# Review of a minibinder against a PadR family domain

The binder covered a mostly helical surface on the N-terminal domain-containing PadR transcription regulator from Eubacteriales. Valine, isoleucine and tyrosine side chains lay there among lysines, arginines and uncharged polar groups. All structures and binding effects were evaluated by computer modelling, and none was measured.

Target sequence: MKNMASLEETIKENFRYGITDMLILKLLTEEDKYVYQITRDLEEKSNGVFKVSKVSLYIPLNRMAQRHFVEEYKMPIKGGRYRKYYRITETGRNYLNFMEKEYRALHKSTLQIMRGGTETPPRGKAN

Starting binder, 80 residues: QKKKKNDDDEDQADEDVRELRKMLRILARMLKKAAKDGSPEVIREIAYYLKVLLQMVRDEGSPAYKDVEDEIRRMLRELQ

Co-folded model of the target and the binder:
């Protein structure tokens, strides 16, 4: 049987859906990053709201690379090994700008409805 | 208080394996339904996810992923 904790998790997932890609691209505007760094930044900068696994990020990152929103490159590290970094492209920056504008419009409209369009009469017939 | 571990690779591997198993269970269920429905585009999408996950596991190179890697390869062979 599902319980209230399962419903709460479902609601949280629904609200986060579609936002994670925007946040990944935003983080990449600060500097090029590897996947583990992205997971840490998401969790820390959101105070735990966006806690995602490295595994879950490979799918969106691969999709964004196929769409040319990000590029991959390898960086040498100690011991002759390499680390895969992601860099946002100019196309990715344009997409990020669009996503941010759409999110802001959605957020503003949502708050307006939730507040019931609070009246603010500057000179109405209030008394 | 929240404390961060600095032992990135081993703690991350355990978490990754748990998430990979969860994703593989979902993909296996979807594959069974897609095969029954005859949905080649859905099957192709599942194969794409499996290939991405296989590459991730190969890039990690840790023996902690060995069982999951074998399962991914088995699922891909079933799609041929």

In the starting model, the binder's first helix lay against target S53, K54 and V55, and its second helix crossed target V55, Y58, I59, N62 and Q66. Binder D16 and E60 formed salt bridges with target K54, and binder D59 formed one with target K84. Every mutation below was made in the binder, and each variant was built on and compared with the incumbent, the best design up to that point.

## 1. Q12N+D16I+E19I

What Q12N+D16I+E19I did to predicted binding, relative to the incumbent, was reduce it sharply. Binder Q12, in a loop, had touched target Y36. In the first helix, D16 had formed a salt bridge with target K54, and E19 had rested against target S53 and V55. The variant could not be placed reliably on the target. Removing acids beside a lysine was a plausible cause, but no single mutation could be blamed.

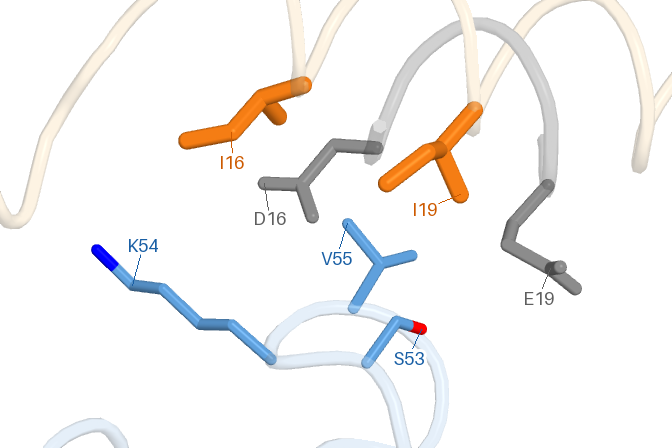
Binder D16I and E19I near target S53, K54 and V55, with old side chains gray, new ones orange and target residues blue. Dashes in these pictures mark polar contacts in a single prediction; the text follows the consensus of the predictions, so the two can differ.

## 2. Y65E

Engineered into the incumbent, Y65E loosened predicted binding. Binder Y65 sat in the loop after the second helix and made no lasting contact with the target, yet the glutamate variant had no dependable bound arrangement. The contacts did not explain this, although the ring may have supported the binder's own fold.

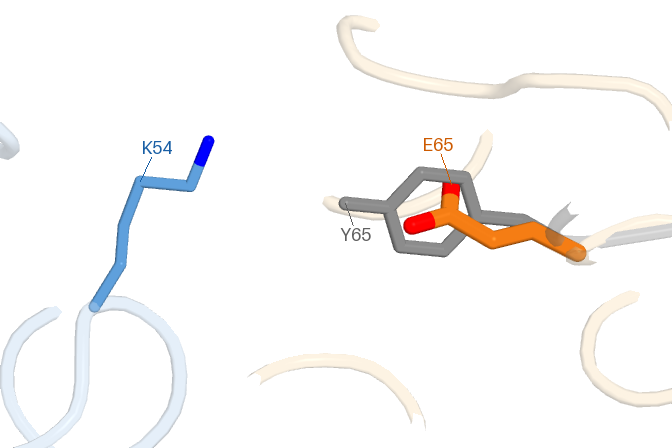
Binder Y65E near target K54, with the variant overlaid on the earlier design's pose.

## 3. Q12D

Given Q12D, the variant was expected to roughly equal the incumbent in binding. The aspartate lost the glutamine's contact with target Y36, but the binder repositioned and its D9 met that tyrosine instead. The loop contact appeared replaceable, and the starting design remained the incumbent.

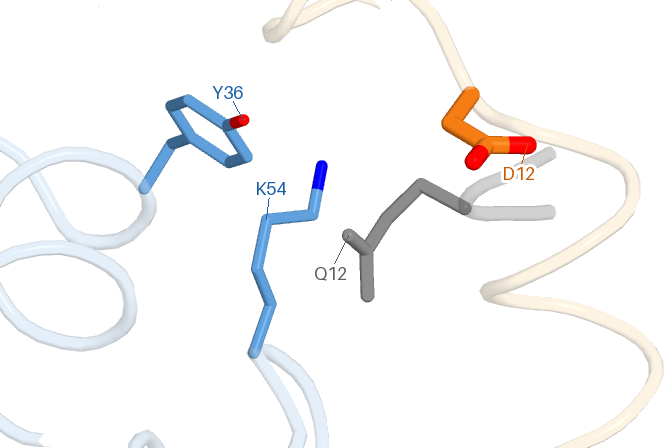
Binder Q12D with target Y36 and K54.

## 4. L20K

Bearing L20K, the binder was predicted to bind far less strongly. Its L20, in the first helix, had lain against target V55, and with lysine there the model settled on no convincing complex. A valine offers nothing to compensate a buried charge, so this position probably needed a nonpolar side chain.

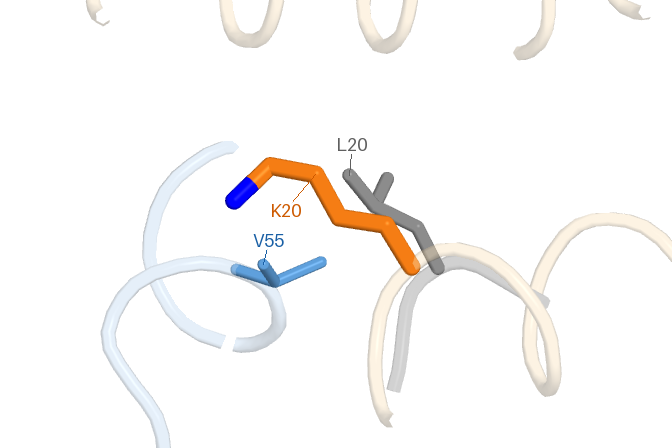
Binder L20K beside target V55, with the variant overlaid on the earlier design's pose.

## 5. D16A+L20F+M56Q

D16A+L20F+M56Q was flagged for a large predicted affinity loss. All three binder residues had touched target V55, with D16 also pairing with target K54 and M56 reaching target Y58. No trustworthy placement emerged for the variant. It had lost a charge, gained bulk and turned a greasy side chain polar around the same valine, and these effects could not be separated.

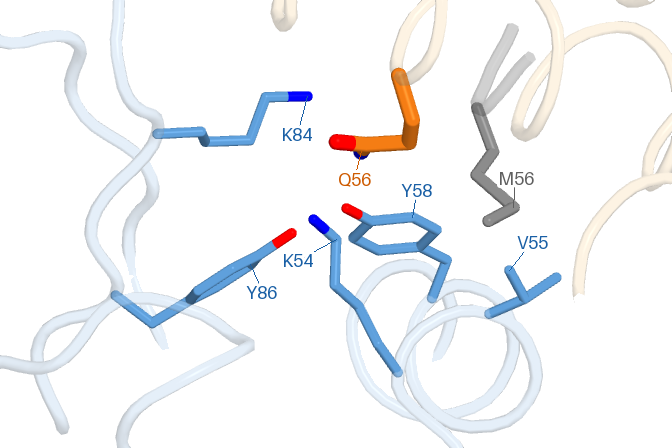
Binder M56Q with target K54, V55, Y58, K84 and Y86.

## 6. M56F

What M56F did to predicted binding was improve it. In the binder's second helix, methionine had contacted target V55 and Y58, and phenylalanine kept both while extending to target K54. The binder moved, so that its D59 lay against target Y58 and hydrogen-bonded to it, while its D16 lost some packing with target K54. The broad, rigid ring probably filled the space between the valine, the tyrosine and the lysine's hydrocarbon stem more fully. This variant became the incumbent.

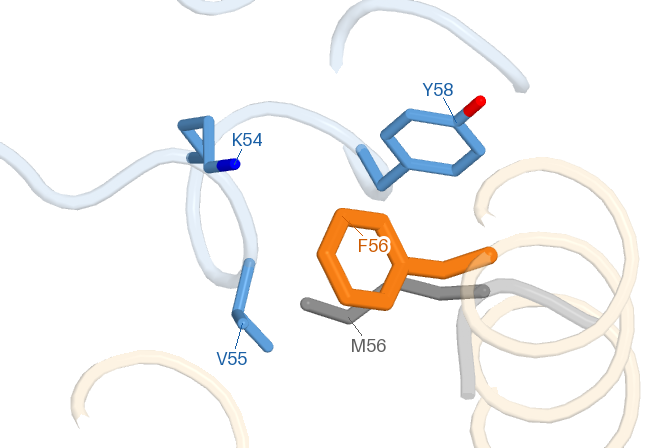
Binder M56F with target K54, V55 and Y58.

## 7. M75L

Introduced into the incumbent, M75L preserved predicted binding. Neither side chain at this position in the binder's third helix engaged the target, as suited a neutral exchange of similar nonpolar residues. Elsewhere, binder E19 traded packing against target S53 for a hydrogen bond to it. The mutation was not kept.

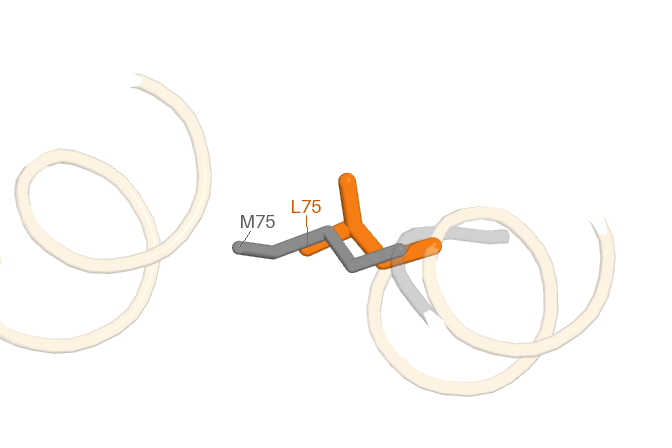
Binder M75L, with no target residue close enough to be drawn.

## 8. Q1N+E19L

Given Q1N+E19L, the variant was expected to fall short of the incumbent in binding. Binder position 1 stayed clear of the target. At position 19, leucine retained contact with target V55 but not S53, and binder D16 also came off V55. A nonpolar residue may have been ill suited to this edge beside a serine hydroxyl, though the variant did not isolate it.

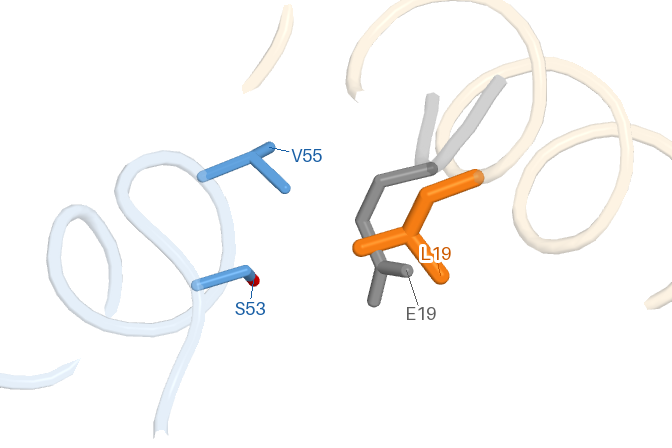
Binder E19L with target S53 and V55.

## 9. D59G

Bearing D59G, the binder was predicted to bind much more weakly. Its D59, late in the second helix, had lain against target Y58, hydrogen-bonded to it and formed salt bridges with target K74 and K84. Glycine could do none of this, and the modelled complex became unreliable. The carboxylate was probably an anchor, although glycine may also have destabilized the helix.

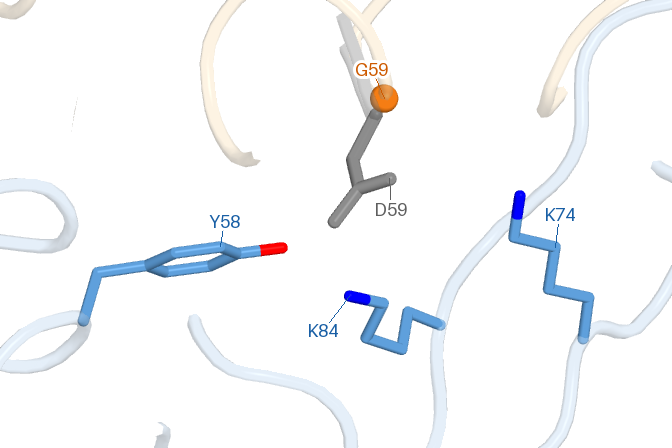
Binder D59G near target Y58, K74 and K84, with the variant overlaid on the earlier design's pose.

## 10. Q12I+D16N+E19D

The flag on Q12I+D16N+E19D was a steep fall in predicted affinity. Binder I12 lost the glutamine's contact with target Y36 and its hydrogen bond to target K54. N16 still touched target V55 but, being neutral, gave up the salt bridge to K54. D19 left V55 and hydrogen-bonded to target S53, while binder D59 lost its packing against target Y58. Stripping polar partners from the lysine was a likely, though unisolated, contributor.

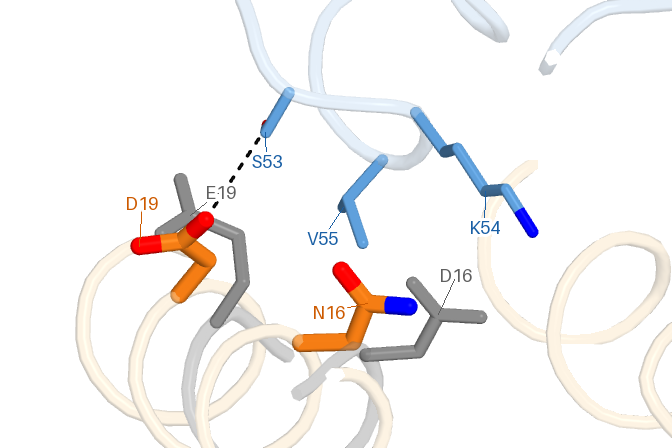
Binder E19D and D16N with target S53, K54 and V55.

## 11. Y49F+D59E

What Y49F+D59E did to predicted binding was weaken it greatly. Binder F49, in the second helix, met target I59 as the tyrosine had. E59 kept the hydrogen bond to target Y58 and the salt bridge to K84, but lost the packing against Y58 and the bridge to K74. Binder D16 and E19 also lost contact with target V55 and S53, respectively. The longer acid may have fitted poorly, but Y49F could not be ruled out.

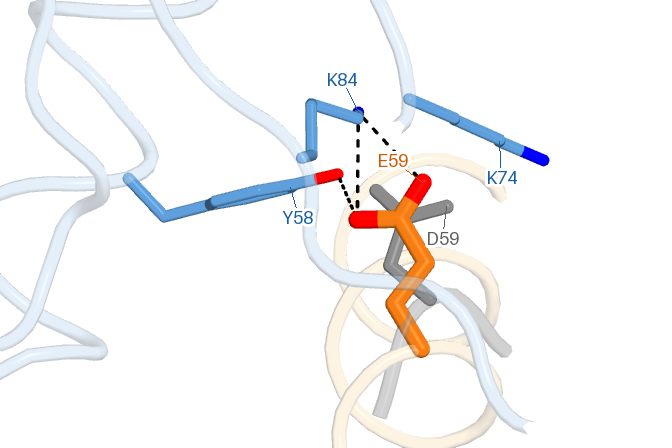
Binder D59E with target Y58, K74 and K84.

## 12. Q1E

Built into the incumbent, Q1E left predicted binding essentially intact. The binder's first residue had no persistent target contact in either form, so the added charge presumably found no partner. Binder E19 slipped off target S53 at no evident cost. The incumbent stood.

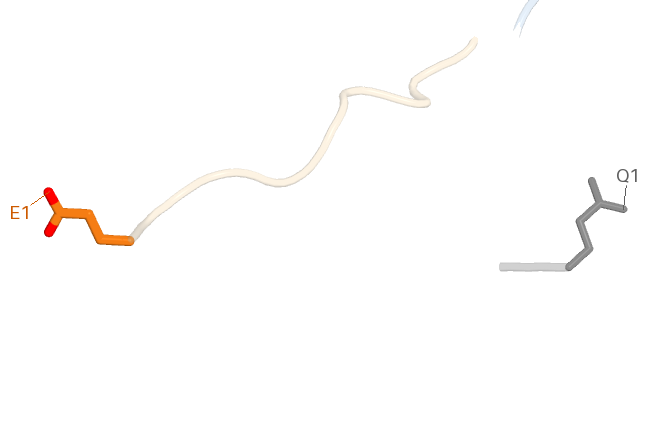
Binder Q1E, with the old binder overlaid on the new pose and no target residue close enough to be drawn.

## 13. Q1N

Given Q1N alone, the variant was expected to match the incumbent in binding, and it was not adopted. The terminus stayed free, and binder E19 again lost its packing against target S53. This pointed to E19L as the liability in variant 8, and suggested that losing the serine contact was not enough to explain that result.

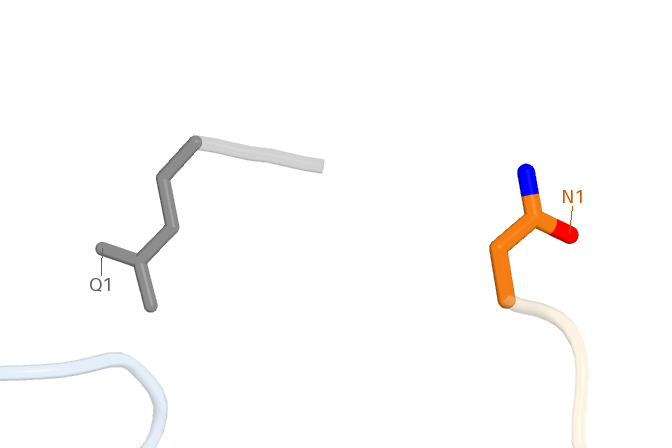
Binder Q1N, with the old binder overlaid on the new pose and no target residue near enough to appear.

## 14. Y48F+Y49K

Bearing Y48F+Y49K, the binder was predicted to bind more strongly. In its second helix, Y48 had hydrogen-bonded to target N62 and Q66, whereas phenylalanine, lacking the hydroxyl, lay against target N62 and R63. K49 maintained contact with target I59, presumably through its hydrocarbon stem. Ring packing may have been worth more than exposed hydrogen bonds, but the credit belonged to the pair. Both mutations joined M56F in the incumbent.

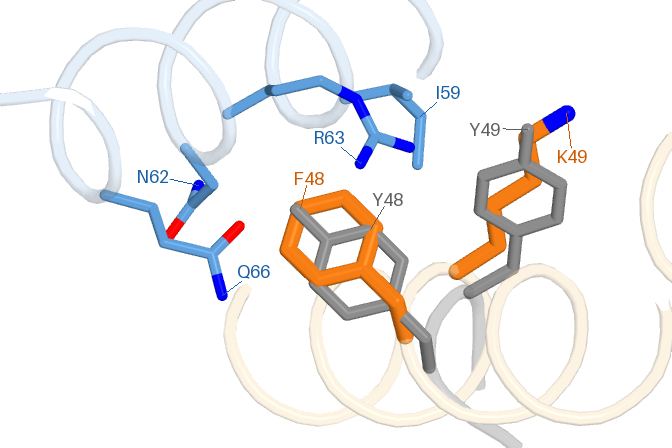
Binder Y48F and Y49K with target I59, N62, R63 and Q66.

## 15. Q12D+E45N+F48P

Q12D+E45N+F48P was flagged for a severe loss of predicted affinity. Binder Q12 had only grazed target K54, but E45 had formed a salt bridge with target R63, and F48 had covered N62 and R63. None of the replacements held a target contact, and the binder moved, taking its K49 off target I59. As Q12D had been neutral earlier, the second-helix mutations were the likelier causes: one removed a charge pair, and the other replaced a ring with helix-breaking proline.

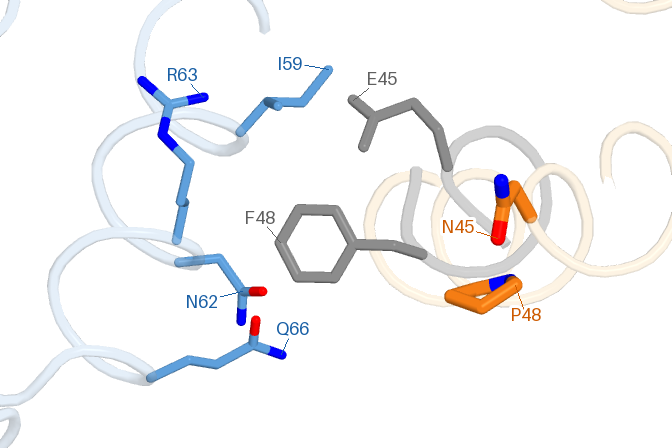
Binder F48P and E45N with target I59, N62, R63 and Q66.

## 16. V52A+Q55S+V68G

What V52A+Q55S+V68G did to predicted binding was strengthen it. In the second helix, binder A52 kept the valine's contacts with target I59 and N62 but released Y58. Binder Q55 had merely brushed target Y58 and K84, whereas S55 hydrogen-bonded to target N62. Position 68, in the third helix, remained outside the interface.

Binder D16 also gained packing against target K54 and hydrogen bonds to the backbone of K54 and V55. Smaller side chains may have let the binder seat more closely, although no mutation was tested alone. All three were carried forward.

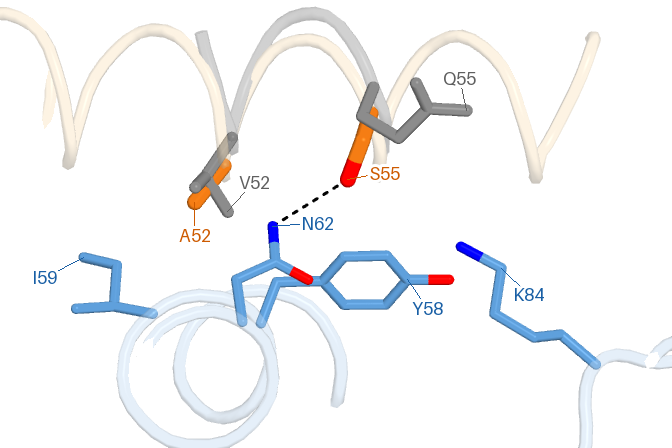
Binder V52A and Q55S with target Y58, I59, N62 and K84.

## 17. K5G+E19D

Engineered into the incumbent, K5G+E19D preserved predicted binding. Binder position 5, in the N-terminal loop, was out of contact before and after. The shorter acid at position 19 left target V55 to touch and hydrogen-bond with target S53, apparently an even trade. Neither mutation was retained.

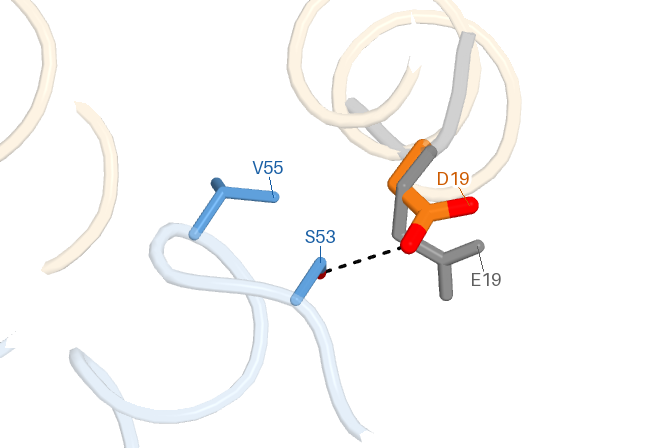
Binder E19D with target S53 and V55.

## 18. E19D

Given E19D alone, the variant was expected to bind about as well as the incumbent, which stayed in place. Binder D19 again exchanged target V55 for S53, while binder Q12 and E15 gained contacts with target K54 and S53, respectively. Either acid seemed to suit this edge. That cast suspicion on Q12I and D16N in variant 10, though its background had differed.

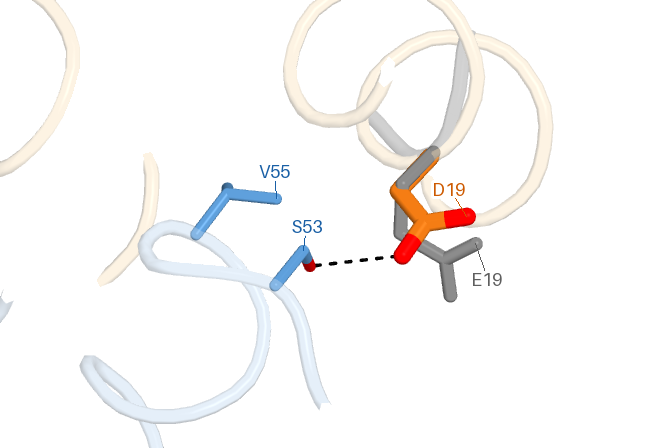
The single binder mutation E19D beside target S53 and V55.

## 19. F56M+E60D

Bearing F56M+E60D, the binder was predicted to bind far less strongly. Its M56 touched target K54, V55 and Y58, just as the ring had. Binder E60 had formed a salt bridge with target K54 and a backbone hydrogen bond with target R81, but D60 only skimmed R81. The binder shifted, and its D16 lost the hydrogen bonds to the target backbone, while its E19 gained one to target S53. Aspartate was probably too short, but reversing the beneficial M56F may also have contributed.

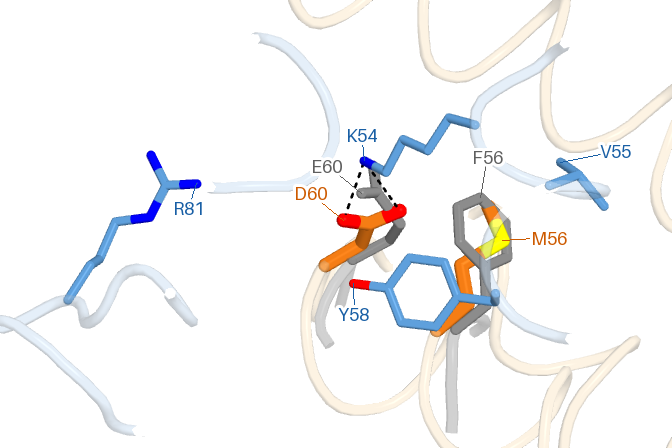
Binder F56M and E60D with target K54, V55, Y58 and R81.

## The resulting design

The best design was variant 16, carrying Y48F+Y49K+V52A+Q55S+M56F+V68G. Its predicted binding was far better than that of the start, and its interface was modelled with confidence.

Final binder: QKKKKNDDDEDQADEDVRELRKMLRILARMLKKAAKDGSPEVIREIAFKLKALLSFVRDEGSPAYKDGEDEIRRMLRELQ

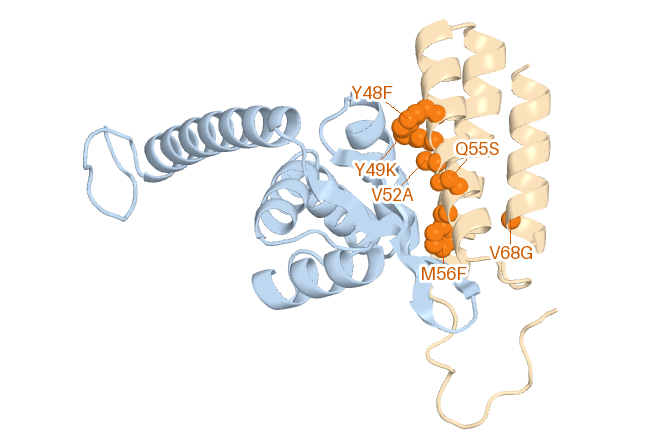
The whole final complex, with the target pale blue, the binder pale orange and side chains that differ from the start as orange spheres.

## What this target wanted from a binder

The predictions favored nonpolar cover over target V55, Y58 and I59, supplied by binder L20, M23, L53 and F56. Phenylalanine at 56 was the only gain traced to a single mutation. Around target I59, N62 and R63, they favored F48 together with K49, and small residues at 52 and 55, including a serine that hydrogen-bonded to N62. Those preferences came from combined mutations.

They also favored acids facing the target's basic rim: binder D16 and E60 at target K54, D59 at target Y58 and K84, and E45 at target R63. Length appeared to matter at 59 and 60, although only in paired mutations, while position 19 accepted either acid. The substitutions tested alone at binder positions 1, 12 and 75 made little difference.

The predictions argued against lysine at binder position 20, glycine at 59, glutamate in place of Y65 and probably leucine at 19. Combinations that removed the charge at 16, or that put proline at 48 while neutralizing 45, also fared badly.